Side-chain swaps in an antibody Fv against the J domain of mouse DnaJ homolog subfamily C member 24

Target J domain: DWYSILGADPSANMSDLKQKYQKLILLYHPDKQSADVPAGTMEECMQKFIEIDQAWKILGNEETKKKYDLQR

Starting Fv: VH: EVQLVQSGAEVKKPGSSVKVSCKASGYTFSNGDLSWVRQAPGQGLEWMGEIIPVADVEYYAQKFQGRVTITADESTSTAYMELSSLRSEDTAVYYCARDLSFFYGLDYWGQGTLVTVSS VL: NFMLTQPHSVSESPGKTVTISCTRSSGSIDDASVQWYQQRPGSAPTTVIYRNTKRPSGVPDRFSGSIDSSSNSASLTISGLKTEDEADYYCQSYDRDNHATVFGGGTKLTVL

Structure prediction before any mutation:
Amino acid sequence: DWYSILGADPSANMSDLKQKYQKLILLYHPDKQSADVPAGTMEECMQKFIEIDQAWKILGNEETKKKYDLQR
Amino acid sequence: EVQLVQSGAEVKKPGSSVKVSCKASGYTFSNGDLSWVRQAPGQGLEWMGEIIPVADVEYYAQKFQGRVTITADESTSTAYMELSSLRSEDTAVYYCARDLSFFYGLDYWGQGTLVTVSS
Amino acid sequence: NFMLTQPHSVSESPGKTVTISCTRSSGSIDDASVQWYQQRPGSAPTTVIYRNTKRPSGVPDRFSGSIDSSSNSASLTISGLKTEDEADYYCQSYDRDNHATVFGGGTKLTVL
């Protein structure tokens, strides 16, 4: 569920979704992590970042969000 | 190894449509988005749009809105780009590329498909 | 939407260093990663820099990327120029708000 990836309630408005997205991309950005993080932790961060960007591509547009909401 | 193999060159008349295919292999198709980028002779790279196959979501560049349709068939790992109402300035090489967006960018490109629009 | 502006052409002698700029017209260059692609005639583009500064496997370390937030720009620097570096170079970034991919206009590098 793309809302779960952003940690957002399905009733969240676009402004709230954007704030969730922006916080998460900063948290998981692969270039913002410490250089001494273990490789496995870095891989997990990279995967989370990709999932967060995908969620934004779907939920970060009113028309695509509406399409997703009708199908979920 | 990741590969993107495109359909062959086409010669089209003005006012017609063209549909270019891009078959992906070497990765799970839903794990990467696909962008279409064209390049007219002697010109730069021009992004046309993308598809996110896992969600069947498409985004199009403003210039092509209304003329381009991007689709995907997950069962064959193939994306398609259809450009309608062709004009001579649509003569270009059309590329598909795997687009990992904000992470890796366009990391693998197809070989390109030349579309020539002539009267 | 924003534009990425590159010089049309640059040239330099073998063994020297060249820097190609990529200036973002609105919003911050820091909002999304910047990639650089090399394209030789008749070939598809290939990545030489991704995520602002990273090199894919096989790209020589004489290629480097950087970001200058104060000038709102990215740069590709190629040191120890070789004749095989002669190509077109494109920067690319993302418009997160409009869900769009943006390319610079391209720079023709000539190695004398």
């Amino acid at each position: 569920d793309w809302y779960s990836i952003l940690g957002a309630d399905p009733s969240a408005n676009m402004s709230d979704l954007k704030q969730k997205y922006q916080k998460l991309i900063l948290l998981y950005h692969p270039d913002k992590q410490s250089a001494d993080v273990p490789a496995g932790t870095m891989e997990e961060c990279m995967q989370k970042f990709i999932e967060i960007d995908q969620a934004w591509k779907i939920l970060g547009n009113e028309e695509t969000k509406k399409k997703y909401d009708l199908q979920r | 190894e990741v590969q993107l193999v495109q359909s062959g060159a086409e010669v089209k008349k003005p006012g017609s449509s063209v549909k270019v295919s891009c078959k992906a292999s070497g990765y799970t198709f839903s794990n990467g988005d696909l962008s279409w980028v064209r390049q007219a002779p002697g010109q730069g790279l021009e992004w046309m749009g993308e598809i996110i196959p896992v969600a069947d979501v498409e985004y199009y560049a403003q210039k092509f809105q209304g003329r381009v349709t991007i689709t995907a068939d997950e069962s064959t790992s193939t994306a398609y780009m259809e450009l309608s109402s062709l004009r001579s300035e649509d003569t270009a090489v059309y590329y598909c590329a795997r687009d990992l967006s904000f992470f890796y960018g366009l990391d693998y490109w197809g070989q390109g498909t030349l579309v020539t629009v002539s009267s | 939407n924003f534009m990425l502006t590159q010089p049309h052409s640059v040239s330099e002698s073998p063994g020297k260093t060249v820097t190609i700029s990529c200036t973002r017209s609105s919003g911050s260059i820091d909002d999304a990663s910047v990639q650089w692609y090399q394209q030789r005639p008749g070939s598809a583009p290939t990545t030489v820099i991704y995520r602002n500064t990273k090199r894919p496997s096989g790209v020589p370390d004489r290629f480097s990327g950087s970001i200058d937030s104060s000038s709102n720009s990215a740069s590709l620097t190629i040191s120890g120029l070789k004749t095989e570096d002669e190509a077109d170079y494109y920067c690319q970034s993302y418009d997160r708000d409009n869900h769009a991919t943006v390319f610079g206009g391209g720079t023709k590098l000539t190695v004398l």

The site was mostly helical. Heavy CDR3 lay against a nonpolar patch formed by target Pro30, Met46, Phe49 and Ile50, while heavy Asp33 and Glu50 made salt bridges to target Lys57. All structures and binding outcomes here were computed, and none was measured.

Binder residues are labelled heavy or light, with sequential numbering along each chain. Each design was built on the best one so far, called the template, and compared with it.

With heavy Asn31His, predicted association with the target seemed to hold. Both side chains only grazed target Gln54, so this CDR1 position apparently had little to gain or lose. The template stayed as it was.

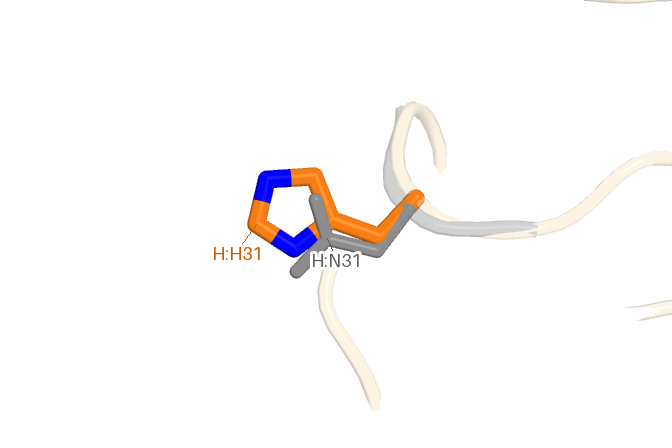
Heavy Asn31His, with the old side chain gray and the new one orange; target residues, blue in close-ups, were too distant to draw. Each close-up shows one of several predicted models, with close polar atoms joined by dashes; the description keeps to bonds found in a majority of the models.

The heavy Phe103Ser variant was predicted to bind worse. The phenylalanine had rested against target Pro30, Met46 and Ile50, whereas the serine design could not be placed reliably. A small polar side chain probably left that greasy surface uncovered.

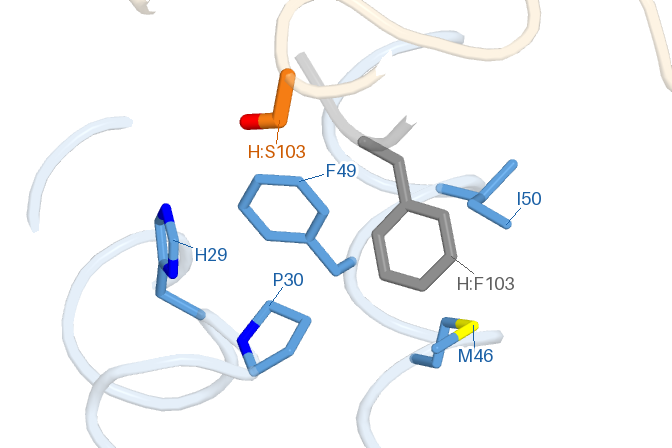
Heavy Phe103Ser, with target His29, Pro30, Met46, Phe49 and Ile50.

With heavy Ile52Glu included, the binder was expected to underperform the template. This CDR2 isoleucine had leaned on target Lys57, and glutamate gave no dependable model of the complex. Although a lysine can pair with an acid, this one already had two acidic partners. A third may have crowded like charges together while removing nonpolar cover from the lysine's carbon chain.

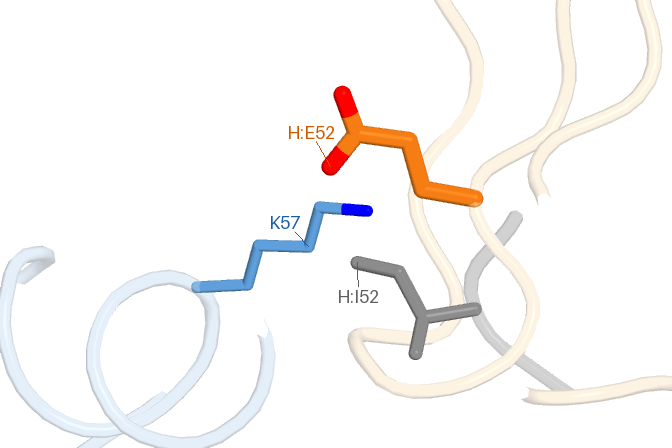
Heavy Ile52Glu, with target Lys57.

With heavy Phe103Ile, modelled association improved greatly, and this design became the template. Isoleucine kept the contact with target Pro30 but exchanged Met46 and Ile50 for His29 and Phe49. Nearby, heavy Leu100 picked up target Ile50, and heavy Ser101 met target Phe49 while losing its hydrogen bond to target Lys57. The compact, branched side chain may have let the whole loop sit better on the patch while preserving the nonpolar character that serine lacked.

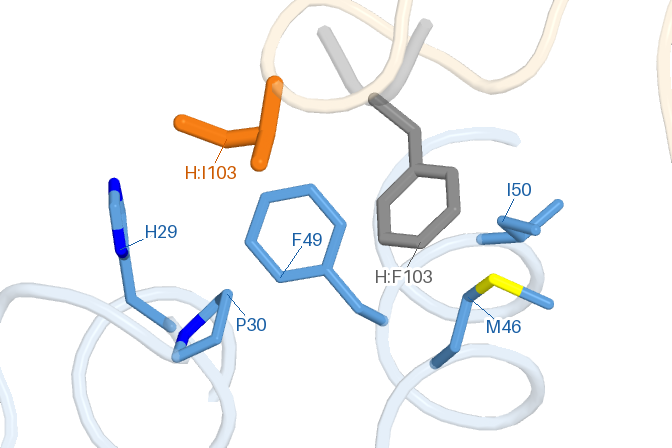
Heavy Phe103Ile, with target His29, Pro30, Met46, Phe49 and Ile50.

The heavy Leu100Tyr variant bound far worse in the prediction. Leucine had been in contact with target Ile50, but no trustworthy arrangement emerged with tyrosine. A rigid ring with a polar tip may have been too much for that space.

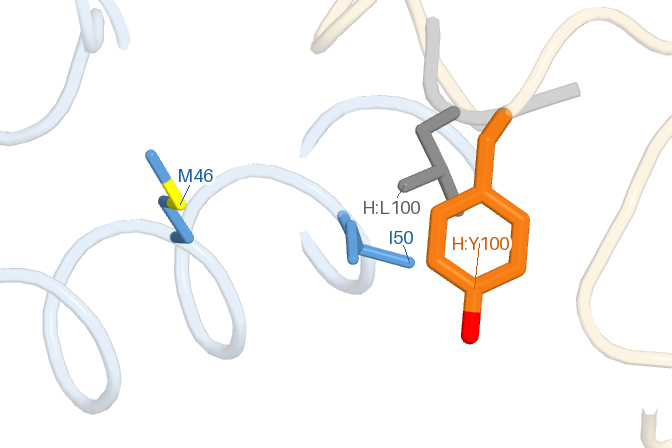
Heavy Leu100Tyr, with target Met46 and Ile50.

Carrying heavy Phe102Tyr + light His99Phe, the binder was expected to outbind the template, and both swaps were kept. Heavy Tyr102 stayed against target Phe49 and Asp53, though it lost the phenylalanine's contact with target Ile25. Light Phe99 touched target Trp56 as well as Lys57, where the template's histidine had touched only the lysine. Extra aromatic packing is a plausible reason, but neither swap was tested alone.

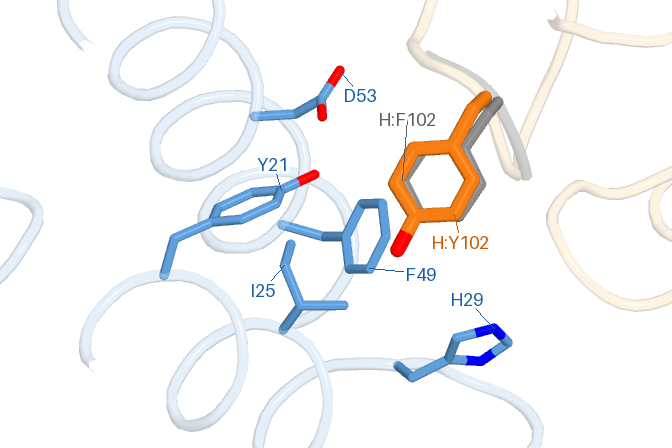
Heavy Phe102Tyr, with target Tyr21, Ile25, His29, Phe49 and Asp53.

With heavy Ser30Leu, computed association seemed about unchanged, and the swap was not kept. A backbone hydrogen bond to target Gln54 gave way to a glancing contact, so the leucine found little to bury itself against. Gains elsewhere, including a salt bridge from heavy Asp56 to target Lys67, may have offset the loss.

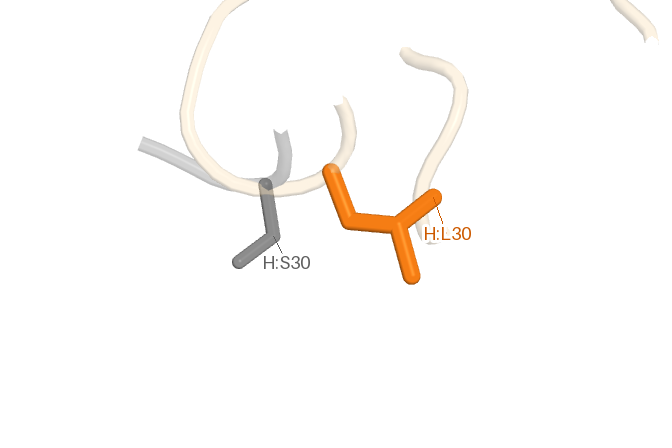
Heavy Ser30Leu, with no target residue near enough to draw.

The heavy Ile103Pro + light Phe99His variant was predicted to bind far worse. Proline retained target Pro30 and Phe49 but lost His29, and heavy Leu100 and Ser101 lost their packing contacts too. The restored light histidine kept target Trp56, trading its contact with target Lys57 for a hydrogen bond to the backbone of target Gly60. Proline's restricted backbone may have distorted heavy CDR3, although the two effects could not be separated.

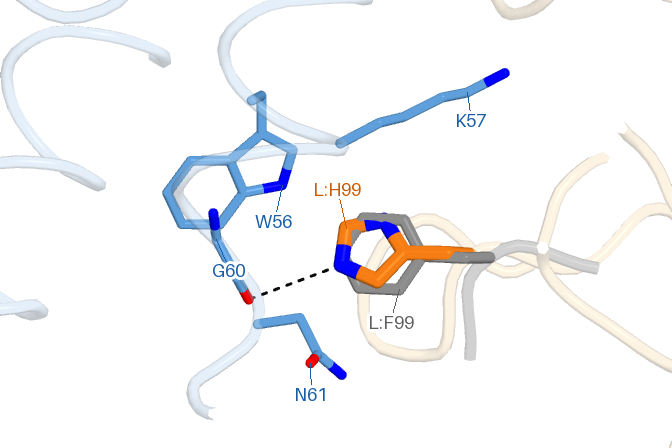
Light Phe99His, with target Trp56, Lys57, Gly60 and Asn61.

With heavy Ile103Ser + heavy Tyr104Ile included, the binder was expected to fall far short of the template. The old pair had together covered target His29, Pro30, Met46 and Phe49. Afterwards the serine merely brushed target Asp53, the isoleucine had no consistent partner, and the binder shifted on the target. Together, the swaps probably removed the loop's grip on the nonpolar patch.

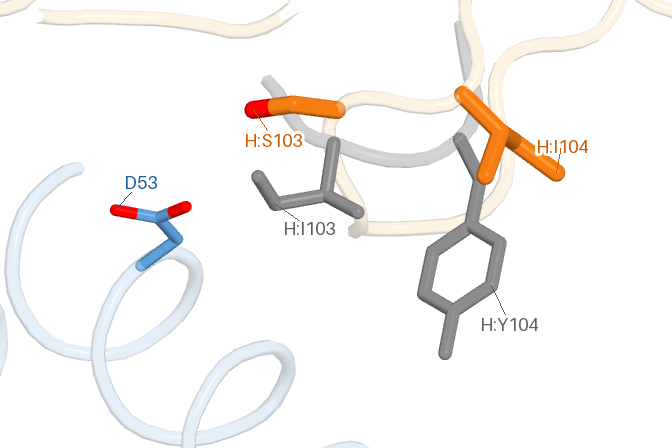
Heavy Ile103Ser + heavy Tyr104Ile, with target Asp53 and the old binder overlaid on the new pose.

With light Arg51Ile, predicted association deteriorated. Isoleucine still lay against target Pro30, but it could not replace the arginine's salt bridge to target Asp31. That suggests this acidic spot on the target loop needed a positive partner as well as packing.

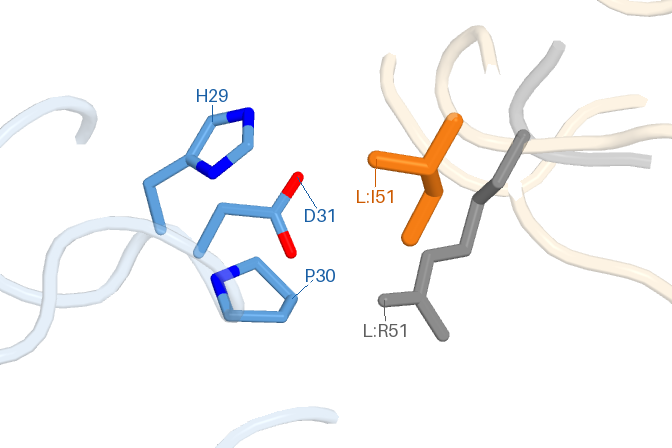
Light Arg51Ile, with target His29, Pro30 and Asp31.

The heavy Ala55Ile + heavy Leu100Phe variant probably bound worse, going by the model. Heavy Ile55 added target Gln54 to the alanine's contacts with target Trp2 and Ile58, and heavy Phe100 stayed on target Ile50. However, heavy Ser30, Asp33 and Ile52 all lost their interactions with target Gln54. Added bulk at either position may have displaced neighbours that already fitted.

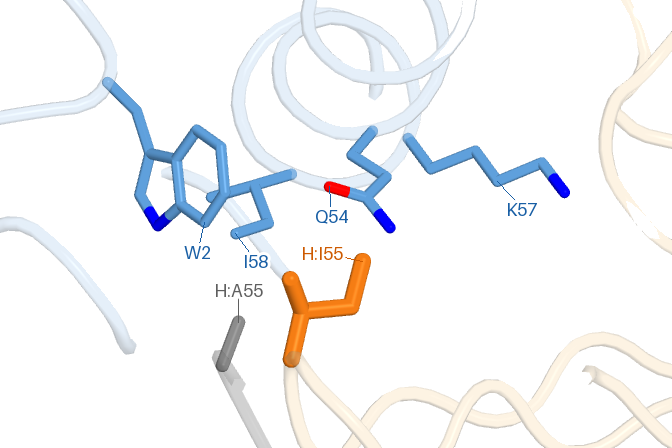
Heavy Ala55Ile, with target Trp2, Gln54, Lys57 and Ile58.

Carrying heavy Tyr102Met, the binder was expected to underperform the template by a wide margin. Methionine kept the contact with target Asp53 but lost target Phe49. Both phenylalanine and tyrosine had reached that ring, so a flat aromatic side chain probably suited this spot better than a flexible one.

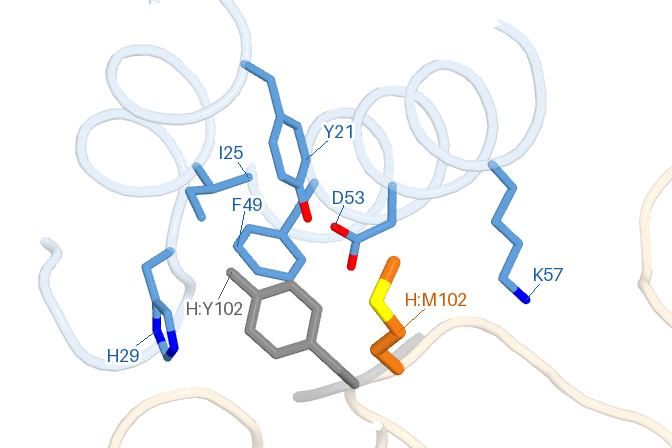
Heavy Tyr102Met, with target Tyr21, Ile25, His29, Phe49, Asp53 and Lys57.

With heavy Ile103Phe, a return to the starting residue, modelled association deteriorated sharply. Phenylalanine touched target His29, Pro30 and Phe49 just as isoleucine had, so its own contacts did not explain the drop. Several heavy-chain interactions with target Gln54 disappeared, hinting that the larger ring changed how the binder sat.

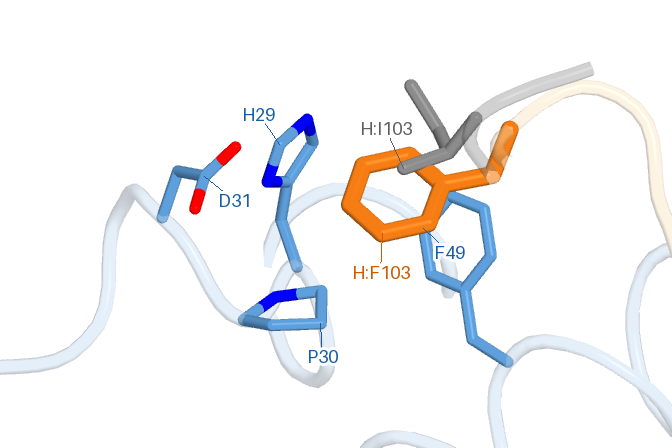
Heavy Ile103Phe, with target His29, Pro30, Asp31 and Phe49.

The heavy Leu100Met variant was predicted to bind about equally, so leucine stayed. Methionine kept target Ile50 and also reached target Met46, with no clear benefit. A flexible nonpolar chain seemed easier to accommodate here than a ring, though phenylalanine had been tried only in a pair.

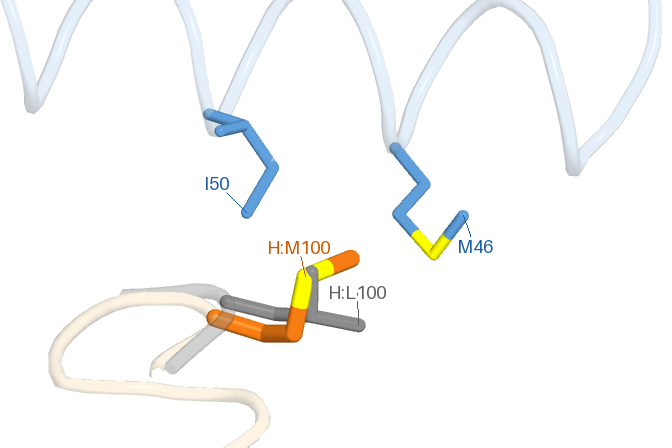
Heavy Leu100Met, with target Met46 and Ile50.

With heavy Gly32Tyr included, the binder was expected to outbind the template slightly, and the swap was kept. Glycine had scarcely reached target Gln54, whereas tyrosine settled against target Ile50. The backbone hydrogen bond to target Gln54 passed from heavy Ser30 to heavy Asn31, and heavy Ser101 gained hydrogen bonds to target Asp53 and Lys57. Covering more of the nonpolar patch may account for the small gain.

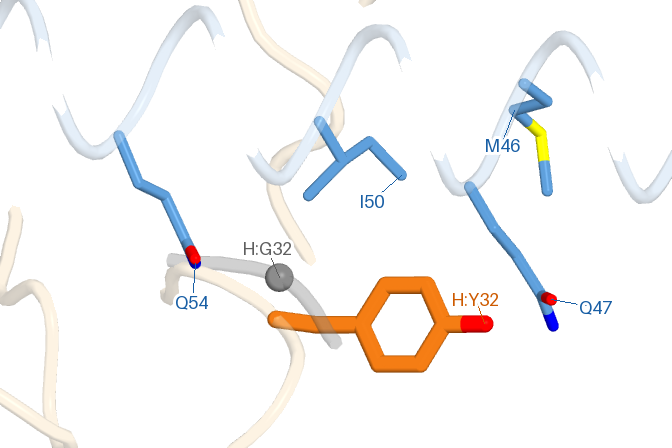
Heavy Gly32Tyr, with target Met46, Gln47, Ile50 and Gln54.

That design was the best overall, combining heavy Gly32Tyr + heavy Phe102Tyr + heavy Phe103Ile + light His99Phe. It was predicted to bind far better than the starting Fv, and its interface was modelled with confidence.

Final Fv: VH: EVQLVQSGAEVKKPGSSVKVSCKASGYTFSNYDLSWVRQAPGQGLEWMGEIIPVADVEYYAQKFQGRVTITADESTSTAYMELSSLRSEDTAVYYCARDLSYIYGLDYWGQGTLVTVSS VL: NFMLTQPHSVSESPGKTVTISCTRSSGSIDDASVQWYQQRPGSAPTTVIYRNTKRPSGVPDRFSGSIDSSSNSASLTISGLKTEDEADYYCQSYDRDNFATVFGGGTKLTVL

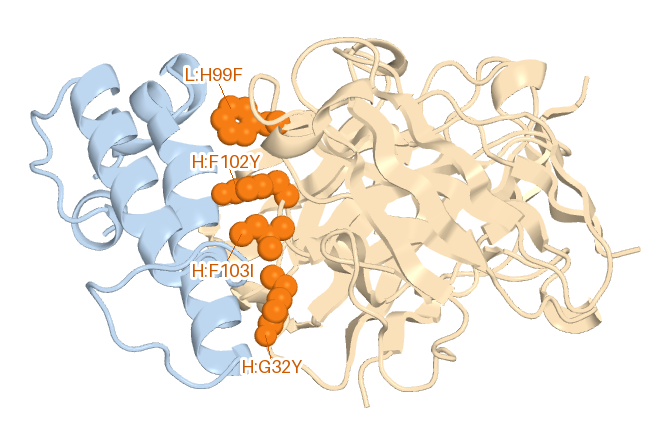
The whole final complex, with the target pale blue, the binder pale orange and side chains that differ from the start as orange spheres.

For this target, the predictions favored a closely fitted, largely nonpolar heavy CDR3 over target Pro30, Met46, Phe49 and Ile50. The clearest preference was isoleucine at heavy 103, alongside an aromatic ring at heavy 102 and leucine or methionine at heavy 100. Tyrosine at heavy 32 added a little. Heavy Tyr104 on the same patch and light Phe99 against target Trp56 also belonged to the favored interface, though both were tested only in paired swaps.

Around that core, the predictions favored arginine at light 51 opposite target Asp31, and a nonpolar heavy 52 against target Lys57, whose charge was already met by heavy Asp33 and Glu50. They argued against another acid at heavy 52, serine or phenylalanine at heavy 103, methionine at heavy 102 and tyrosine at heavy 100. Proline at heavy 103 and extra bulk at heavy 55 also looked unfavorable, on the weaker evidence of paired swaps.